Engineer: The target is a bacterial DUF86 domain-containing protein: MYNRKWKFRVDHILQSIQNIQDYTKSMTFNAFENDRKTVDAVVRNFLIIGEAVKFIPVNVQNRYKDIPWEVMRGMRNVLVHDYDRVKEEVLWETIQLEIQPLIPLLKKILDETDD

The starting antibody Fv is: VH: EVQLVESGGGLVQPGGSLRLSCAASGFDIDAYRLHWVRQAPGKGLEWVAYIFPYLGLTDYADSVKGRFTISADTSKNTAYLQMNSLRAEDTAVYYCSRIYLGKDTTELKTYWGQGTLVTVSS VL: DIQMTQSPSSLSASVGDRVTITCRASQAKYINLAWYQQKPGKAPKLLIYAASTLQSGVPSRFSGSGSGTDFTLTISSLQPEDFATYYCQSFGFRRTFGQGTKVEIK

Structure prediction before any mutation:
């Protein structure tokens, strides 16, 4: 019962990663940084990711240490509290290098905890 | 145009301290992870620590945790590695390293400084 | 706390040989894996990231494969410039290197 609630949060993270990938597909960085709508949509999805991490139990986070839970929370914190420091290049590098490897790691959480 | 320049290495006695600097140019260190990697003479590469100033994150290898402290001064575009309680096994060339995605390509850009030698010996 | 174990620690091979190097992570979970080449007195050069993505400018004789805990770097036809030490590394948030594999001329 309790595990099912936090597993929905893992699904929310996966959906938000997919949204970010869909929104930025076939873009260059120059196109991305000059497309305010896409930047704002990406920001919204990073906020959803970081918020969802709050509802994943600490023992689950400790079991899956290869997932960068602190990075997800940190990104959300900057985007909420220090938005004057938002840098499209940080968003872009995260999109291109860091979110794609997360997909199989997050799917394994769902597969391995299907009691 | 991207450069990383390490400095502060030298000879120090066991139990001593040194502070290494990594001066960066051509990019803003606030936006990227900077890593310290060391290589003892004739040995393999060993990751030491990273700092990600944008998110305020640091992490350390178990072998140096509690003895080394990584920091950054983003106004000077410089990262630091404070090394305390030095031991003979800390003898190595210390590299500062950055990997990032180029704006116009999917190619990763890899940057390593030239390294700075730390020798811990009586 | 991921440990990366490379095998073999060294090997001797001739030009034209197929060379295979393995890297095993101590935990059963997927990691983002990179392969580096290092020659004496030089900084490491990135060859492969994300387990199988070839870095731009790296010859196609290099390939990477694997997932989970087991990863492989393959050089399909060894060239004189390929005699070097090769490292696997977890890439991204934590960076742990394997101990290296020295590829020597036979």
């Amino acid at each position: 019962m309790y595990n099912r609630k936090w597993k929905f949060r893992v699904d929310h993270i996966l959906q938000s990663i997919q949204n970010i990938q869909d929104y930025t597909k076939s873009m260059t960085f120059n196109a991305f940084e000059n497309d305010r709508k896409t930047v704002d949509a990406v920001v919204r999805n990073f906020l959803i990711i970081g918020e969802a991490v709050k509802f994943i139990p600490v023992n689950v986070q400790n079991r899956y240490k290869d997932i960068p839970w602190e990075v997800m929370r940190g990104m959300r914190n900057v985007l909420v509290h220090d938005y004057d420091r938002v840098k499209e290049e940080v968003l872009w590098e995260t999109i291109q290098l860091e979110i794609q490897p997360l997909i199989p790691l997050l799917k394994k959480i769902l597969d391995e905890t299907d009691d | 145009e991207v450069q990383l320049v390490e400095s502060g290495g030298g000879l120090v006695q066991p139990g001593g301290s040194l502070r290494l600097s990594c001066a960066a140019s051509g990019f803003d260190i606030d936006a990227y992870r900077l890593h310290w990697v060391r290589q003892a003479p004739g040995k393999g590469l060993e990751w030491v620590a990273y700092i990600f100033p944008y998110l305020g994150l640091t992490d350390y290898a178990d072998s140096v945790k509690g003895r080394f402290t990584i920091s950054a001064d983003t106004s000077k575009n410089t990262a630091y590695l404070q090394m305390n309680s030095l031991r003979a096994e800390d003898t190595a060339v210390y590299y500062c390293s950055r990997i990032y995605l180029g704006k116009d390509t999917t190619e990763l850009k890899t940057y390593w400084g030239q390294g700075t030698l730390v020798t811990v010996s009586s | 706390d991921i440990q990366m174990t490379q095998s073999p620690s060294s090997l001797s091979a001739s030009v034209g040989d197929r060379v295979t190097i393995t890297c095993r992570a101590s935990q059963a979970k997927y990691i983002n894996l990179a392969w580096y080449q290092q020659k004496p007195g030089k900084a490491p050069k990135l060859l492969i990231y994300a387990a199988s993505t070839l870095q731009s400018g790296v010859p196609s004789r290099f390939s990477g494969s694997g997932s989970g805990t087991d990863f492989t770097l393959t050089i399909s036809s060894l060239q004189p410039e390929d005699f070097a030490t090769y490292y696997c590394q977890s890439f991204g948030f934590r960076r742990t290197f394997g101990q290296g594999t020295k590829v020597e001329i036979k």

Analyst: Every structure and binding outcome here is a prediction, with no measured affinity behind it.

Engineer: Numbering each chain sequentially, does VH Leu55Phe + VL Phe93Tyr favour binding or disfavour it?

Analyst: Disfavours it, as predicted. VH Leu55 in CDR-H2 rests on target Val71 and Gly74, and VL Phe93 in CDR-L3 on target Pro68. The swaps add bulk and a hydroxyl at these nonpolar contacts, but the variant has no reliable pose to show which matters. The start remains the working design.

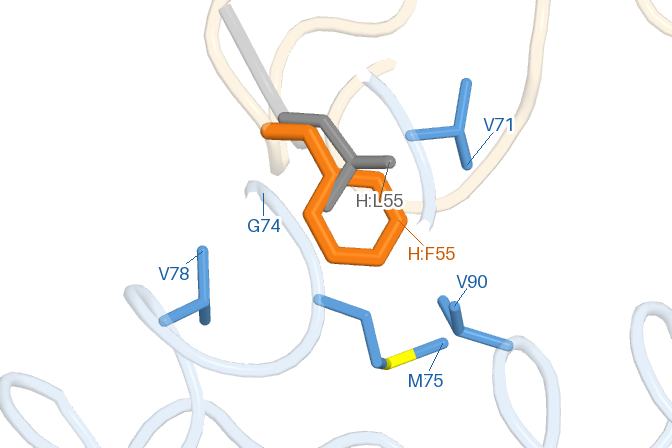
VH Leu55Phe beside target Val71, Gly74 and Met75, with the old side chain gray, the new one orange and target residues blue. Throughout, dashed lines are the polar contacts of just the one model drawn; the description keeps to bonds found in a majority of the models.

Engineer: True or false: the VH Arg33Val + VH Leu108His variant binds less tightly than the working design.

Analyst: True, it is predicted to bind far less tightly. VH Arg33 in CDR-H1 forms a salt bridge with target Glu98, which valine cannot do. VH Leu108 in CDR-H3 lies against target Leu97, probably a poor partner for polar histidine. With the pose uncertain, either could be responsible.

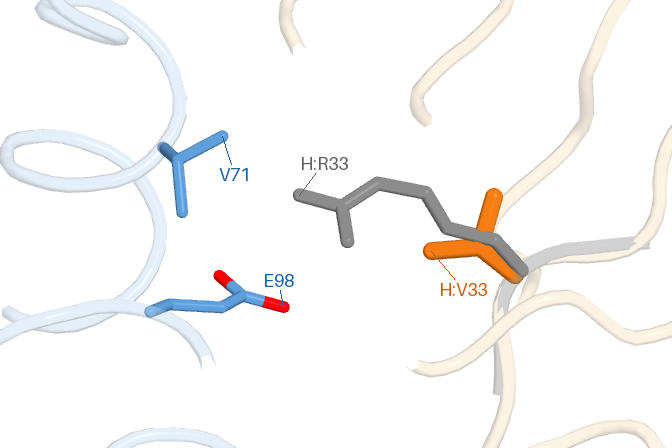
VH Arg33Val, overlaid on the earlier design's pose, with target Val71 and Glu98.

Engineer: Does VH Leu55Phe + VH Leu57Ala do anything to binding at all?

Analyst: Yes, it greatly strengthens predicted binding, and this becomes the working design. VH Phe55 keeps target Val71 and Gly74 and also reaches Phe46, Met75, Val78 and Val90. VH Ala57 still covers target Glu70 and Val71. VH Tyr50 and Phe52 settle onto that valine too, and VH Tyr32 hydrogen-bonds to target Glu89. Alanine may make room for the ring, or the tyrosine may have been the first step's problem.

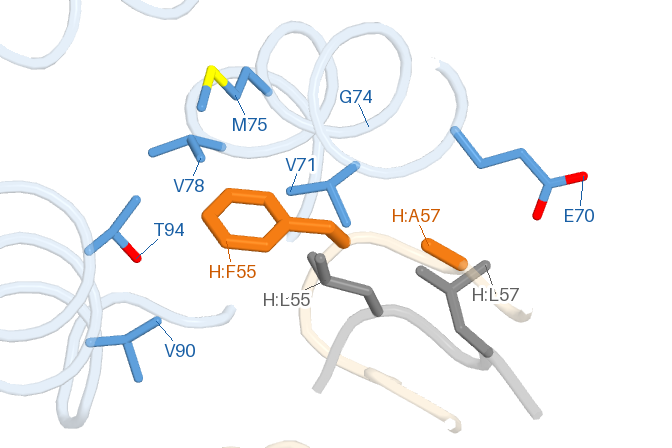
VH Leu55Phe + VH Leu57Ala with target Glu70, Val71, Met75 and Val78.

Engineer: If VH Ile99Pro + VH Lys103Arg + VL Tyr30Asp were adopted, would it be worth keeping?

Analyst: No, modelled binding declines sharply. VH Arg103 keeps the lysine's contact with target Phe29 and adds a salt bridge to Glu33. However, VH position 99 loses its light touch on target Glu93, and VH Phe52 leaves target Val71. VL position 30 merely shifts from grazing target Leu105 to grazing Gln100. Proline may distort CDR-H3, though nothing isolates it.

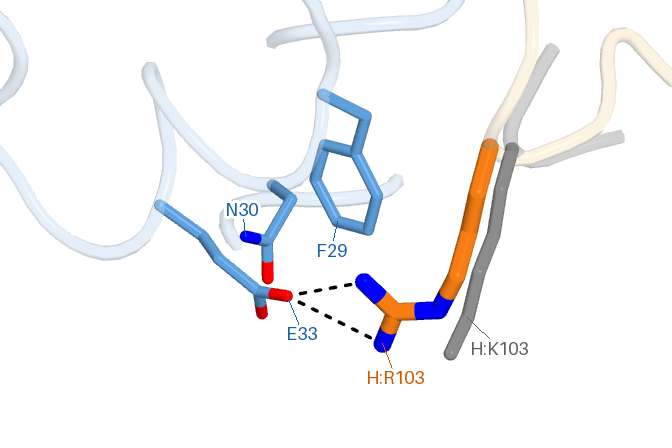
VH Lys103Arg with target Phe29, Asn30 and Glu33.

Engineer: Claim: VH Ala31Asp + VL Phe93Tyr makes a better binder than the working design. Agree or disagree?

Analyst: Disagree; it is expected to bind much worse, and no dependable pose emerges. VH Ala31 only brushes target Val90, whereas VL Phe93 now nestles against target Pro68, Val71 and Glu98. Both variants with tyrosine there have lost ground, suggesting that its hydroxyl is hard to accommodate.

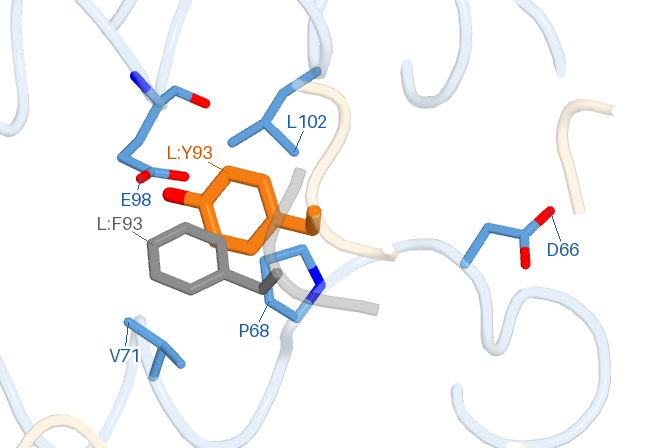
VL Phe93Tyr with target Pro68, Val71, Glu98 and Leu102.

Engineer: I only have budget for variants that improve binding. Does VH Ile99Arg + VH Thr105Ser + VL Gly92Arg qualify?

Analyst: It doesn't; predicted binding falls a long way. VH Ile99 and VL Gly92 skim target Glu93 and Glu98 respectively, and VH Thr105 leans on target Trp92. Arginines could pair with those acids but might crowd the loops, while serine gives up a methyl group. The pose is too uncertain to tell.

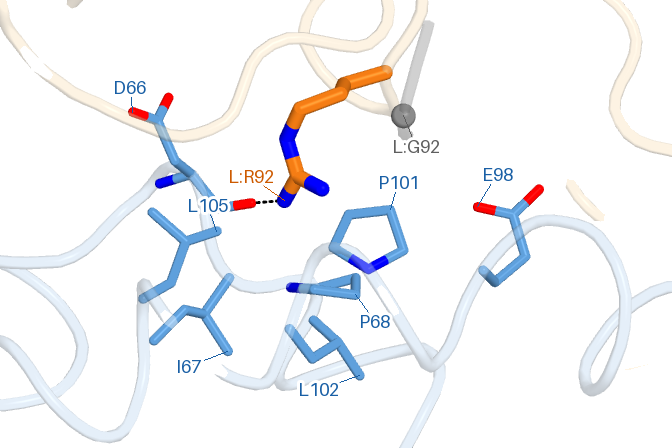
VL Gly92Arg with target Pro68, Glu98, Pro101 and Leu102.

Engineer: Does VH Tyr54Leu + VH Ala57Pro + VL Arg94Ile favour binding or disfavour it?

Analyst: The prediction strongly disfavours it. In the working design, VH Tyr54 lies across target Val78, Lys87 and Val90, VH Ala57 meets target Glu70 and Val71, and VL Arg94 rests on target Lys65. Losing the ring or constraining CDR-H2 with proline could each hurt, but the new contacts are unresolved.

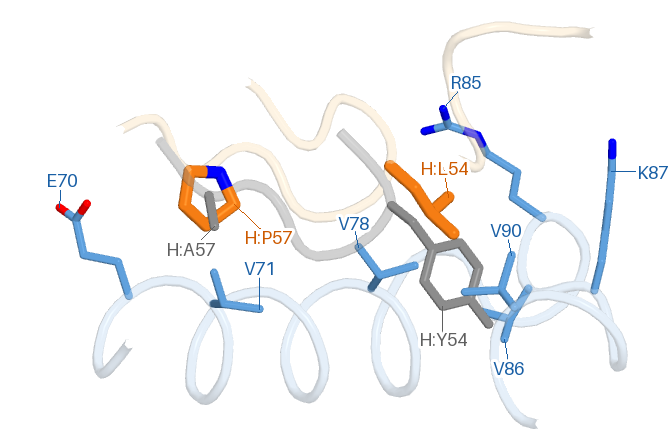
VH Tyr54Leu + VH Ala57Pro with target Glu70, Val71, Val78, Lys87 and Val90.

Engineer: True or false: VH Tyr54Asn + VL Phe93Asp + VL Arg94Lys binds less tightly than the working design.

Analyst: True, by a wide predicted margin, and without a trustworthy pose. VL Lys94 preserves the charge, but two aromatic rings give way to small polar groups. VH Asn54 probably covers the target's valines poorly, and VL Asp93 would put a negative charge near target Glu98.

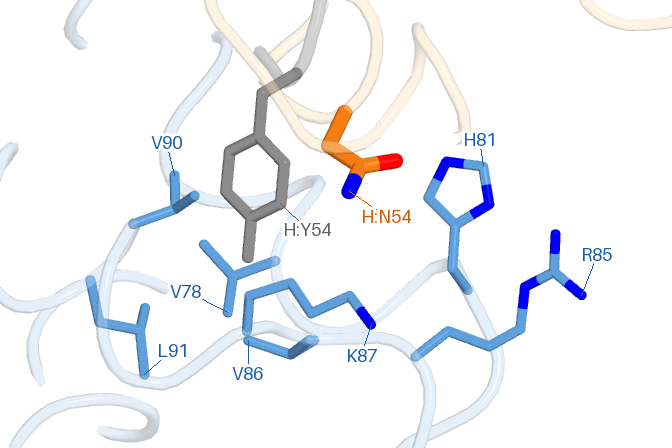
VH Tyr54Asn with target Val78, Arg85, Lys87 and Val90.

Engineer: Does VH Ile99Phe + VL Tyr30Arg + VL Arg94Gln do anything to binding?

Analyst: Yes, it weakens computed binding severely. VH Ile99 and VL Tyr30 hardly reach target Glu93 and Leu105, VL Arg94 meets target Lys65, and the variant cannot be placed reliably, so contacts explain little. Every replacement of VH Ile99 or VL Arg94 so far accompanies a large loss, though always alongside other swaps.

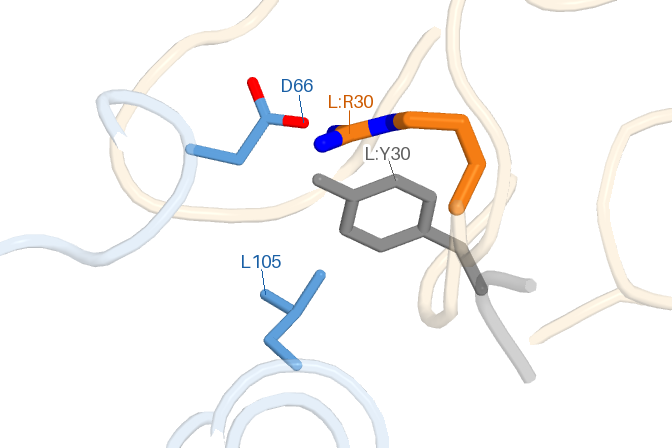
VL Tyr30Arg with target Asp66 and Leu105.

Engineer: Would VH Ala31Asp + VH Arg33Lys + VL Tyr30Asp be worth keeping for binding purposes?

Analyst: Yes, predicted binding improves greatly, making this the working design. VH Asp31 sits against target Lys87 and Val90 and forms a salt bridge with the lysine, a plausible source of the gain. VH Lys33 preserves the bridge to target Glu98, while VL Asp30 has no stable contact. Target Val90 also gains VH Tyr32 and loses VH Phe55. Both aspartates appeared in earlier losing variants, so a group's result need not apply to each member.

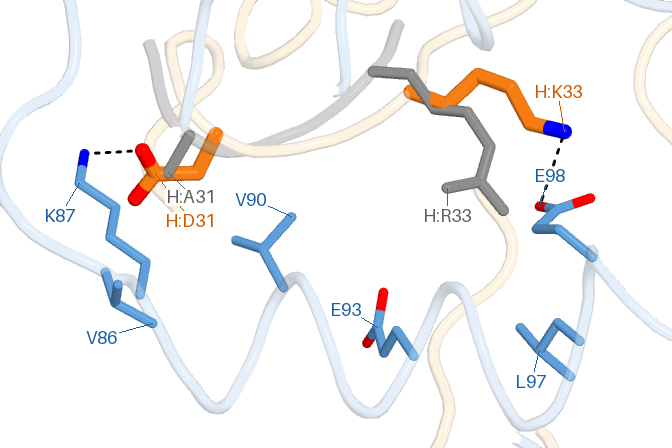
VH Ala31Asp + VH Arg33Lys with target Lys87, Val90 and Glu98.

Engineer: Claim: VH Tyr100Ala + VH Leu108Ile + VL Lys29Ile binds better than the working design. Agree or disagree?

Analyst: Agree, it is modelled as binding better, and it carries forward. VH position 100 goes from grazing target Glu89 and Glu93 to grazing Glu93 and Leu97. VH Ile108 keeps target Leu97, and VL Ile29 just reaches target Pro104, where lysine had no lasting contact. VL Asp30 now hydrogen-bonds to target Gln100 and VL Asn32 meets target Pro101, although VH Phe52 leaves target Val90 and VH Lys103 leaves target Phe29. The gain may come from CDR-L1 seating more closely.

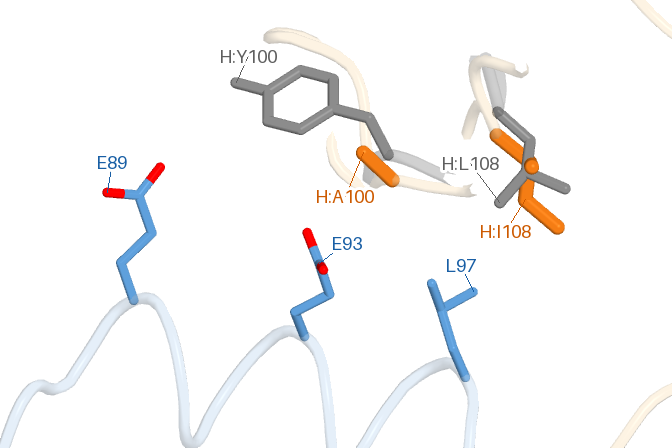
VH Tyr100Ala + VH Leu108Ile with target Glu89, Glu93 and Leu97.

Engineer: My budget covers only improvements. Does VH Lys33Arg + VH Ala100Tyr + VL Thr53Ser qualify?

Analyst: It doesn't; expected binding drops steeply. VH Arg33 still bridges to target Glu98, VH Tyr100 again skims target Glu89 and Glu93, and VH Lys103 regains target Phe29. VL position 53 in CDR-L2 stays clear of the target. These contacts don't explain the drop, but undoing two adopted swaps suggests that at least one of them matters.

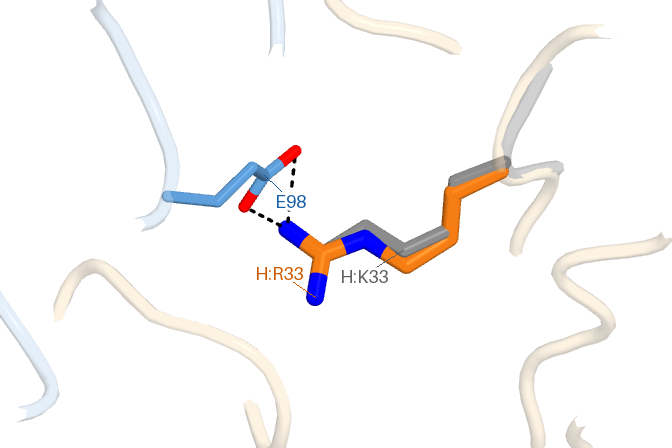
VH Lys33Arg with target Glu98.

Engineer: Does VH Tyr32Phe + VH Arg98Asp + VL Phe93Ile favour binding or disfavour it?

Analyst: Disfavours it, by prediction. Lacking the hydroxyl, VH Phe32 loses the hydrogen bond to target Glu89, and it also leaves Val90. The charge reversal at VH position 98 removes a salt bridge to target Glu93. VL Ile93 keeps target Pro68, Val71 and Glu98 but misses Leu102, and VH Phe55 slips off target Val78. VL Arg94 trades target Lys65 for a salt bridge with Asp66, apparently too little to compensate.

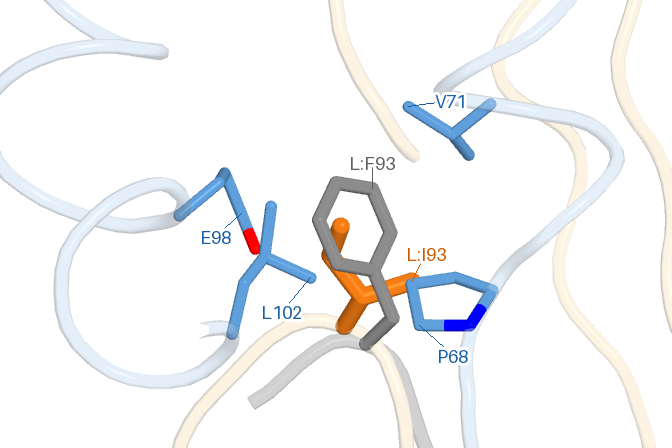
VL Phe93Ile with target Pro68, Val71, Glu98 and Leu102.

Engineer: True or false: VH Phe55Val + VH Gly56Asp binds less tightly than the working design.

Analyst: False; predicted binding is roughly equal, and the working design stays. VH Val55 holds target Val71, Gly74 and Met75 but gives up Val78 and Thr94. VH Asp56, like glycine, only brushes target Glu70. Among other shifts, VH Tyr54 picks up target Met75 while leaving Lys87, and VH Asp30 bridges to target Arg85. Such gains may offset the smaller side chain, so a ring at VH position 55 seems dispensable here.

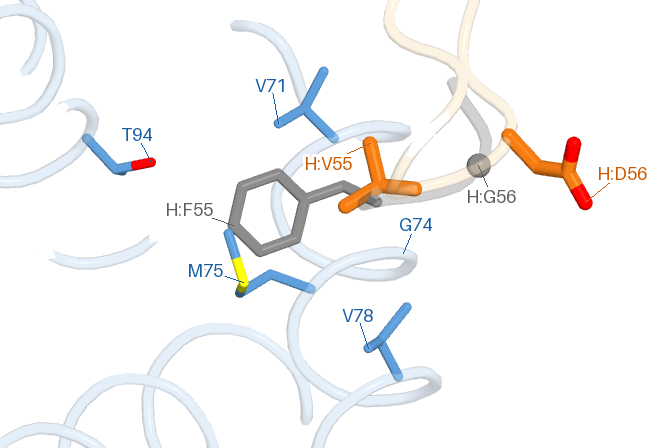
VH Phe55Val + VH Gly56Asp with target Val71, Gly74, Met75, Val78 and Thr94.

Engineer: Which design is best overall?

Analyst: The one from step eleven, with a confidently modelled interface and far better predicted binding than the start. It carries VH Ala31Asp + Arg33Lys + Leu55Phe + Leu57Ala + Tyr100Ala + Leu108Ile and VL Lys29Ile + Tyr30Asp.

Its sequence is: VH: EVQLVESGGGLVQPGGSLRLSCAASGFDIDDYKLHWVRQAPGKGLEWVAYIFPYFGATDYADSVKGRFTISADTSKNTAYLQMNSLRAEDTAVYYCSRIALGKDTTEIKTYWGQGTLVTVSS VL: DIQMTQSPSSLSASVGDRVTITCRASQAIDINLAWYQQKPGKAPKLLIYAASTLQSGVPSRFSGSGSGTDFTLTISSLQPEDFATYYCQSFGFRRTFGQGTKVEIK

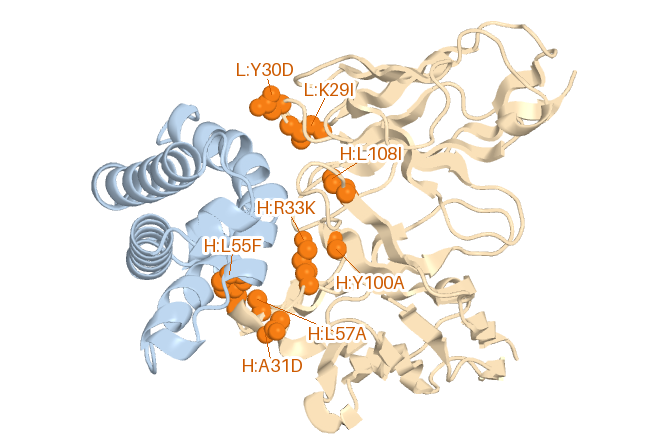
The final complex, with the target pale blue, the binder pale orange and side chains that differ from the start as orange spheres.

Engineer: What does this target want from a binder?

Analyst: The predictions favour nonpolar cover for target Val71, Met75, Val78 and Val90, supplied by VH Tyr54 and a hydrophobic residue at VH position 55, with small VH Ala57 nearby. They also favour VL Phe93 over target Pro68 and Leu102, and aliphatic VH Leu101 and Ile108 on target Leu97.

Around that packing, they favour matched charges: VH Asp31 for target Lys87, VH Arg98 for target Glu93, and VH Lys33 and VL Arg95 for target Glu98. Hydrogen bonds join VH Tyr32 to target Glu89, and VL Asp30 and Asn32 to target Gln100.

They lean against polar replacements for VL Phe93, removing the VH Tyr54 ring, losing those salt bridges, and disturbing VH Ile99 or VL Arg94. Because the swaps all come in groups, each single-position preference remains an inference.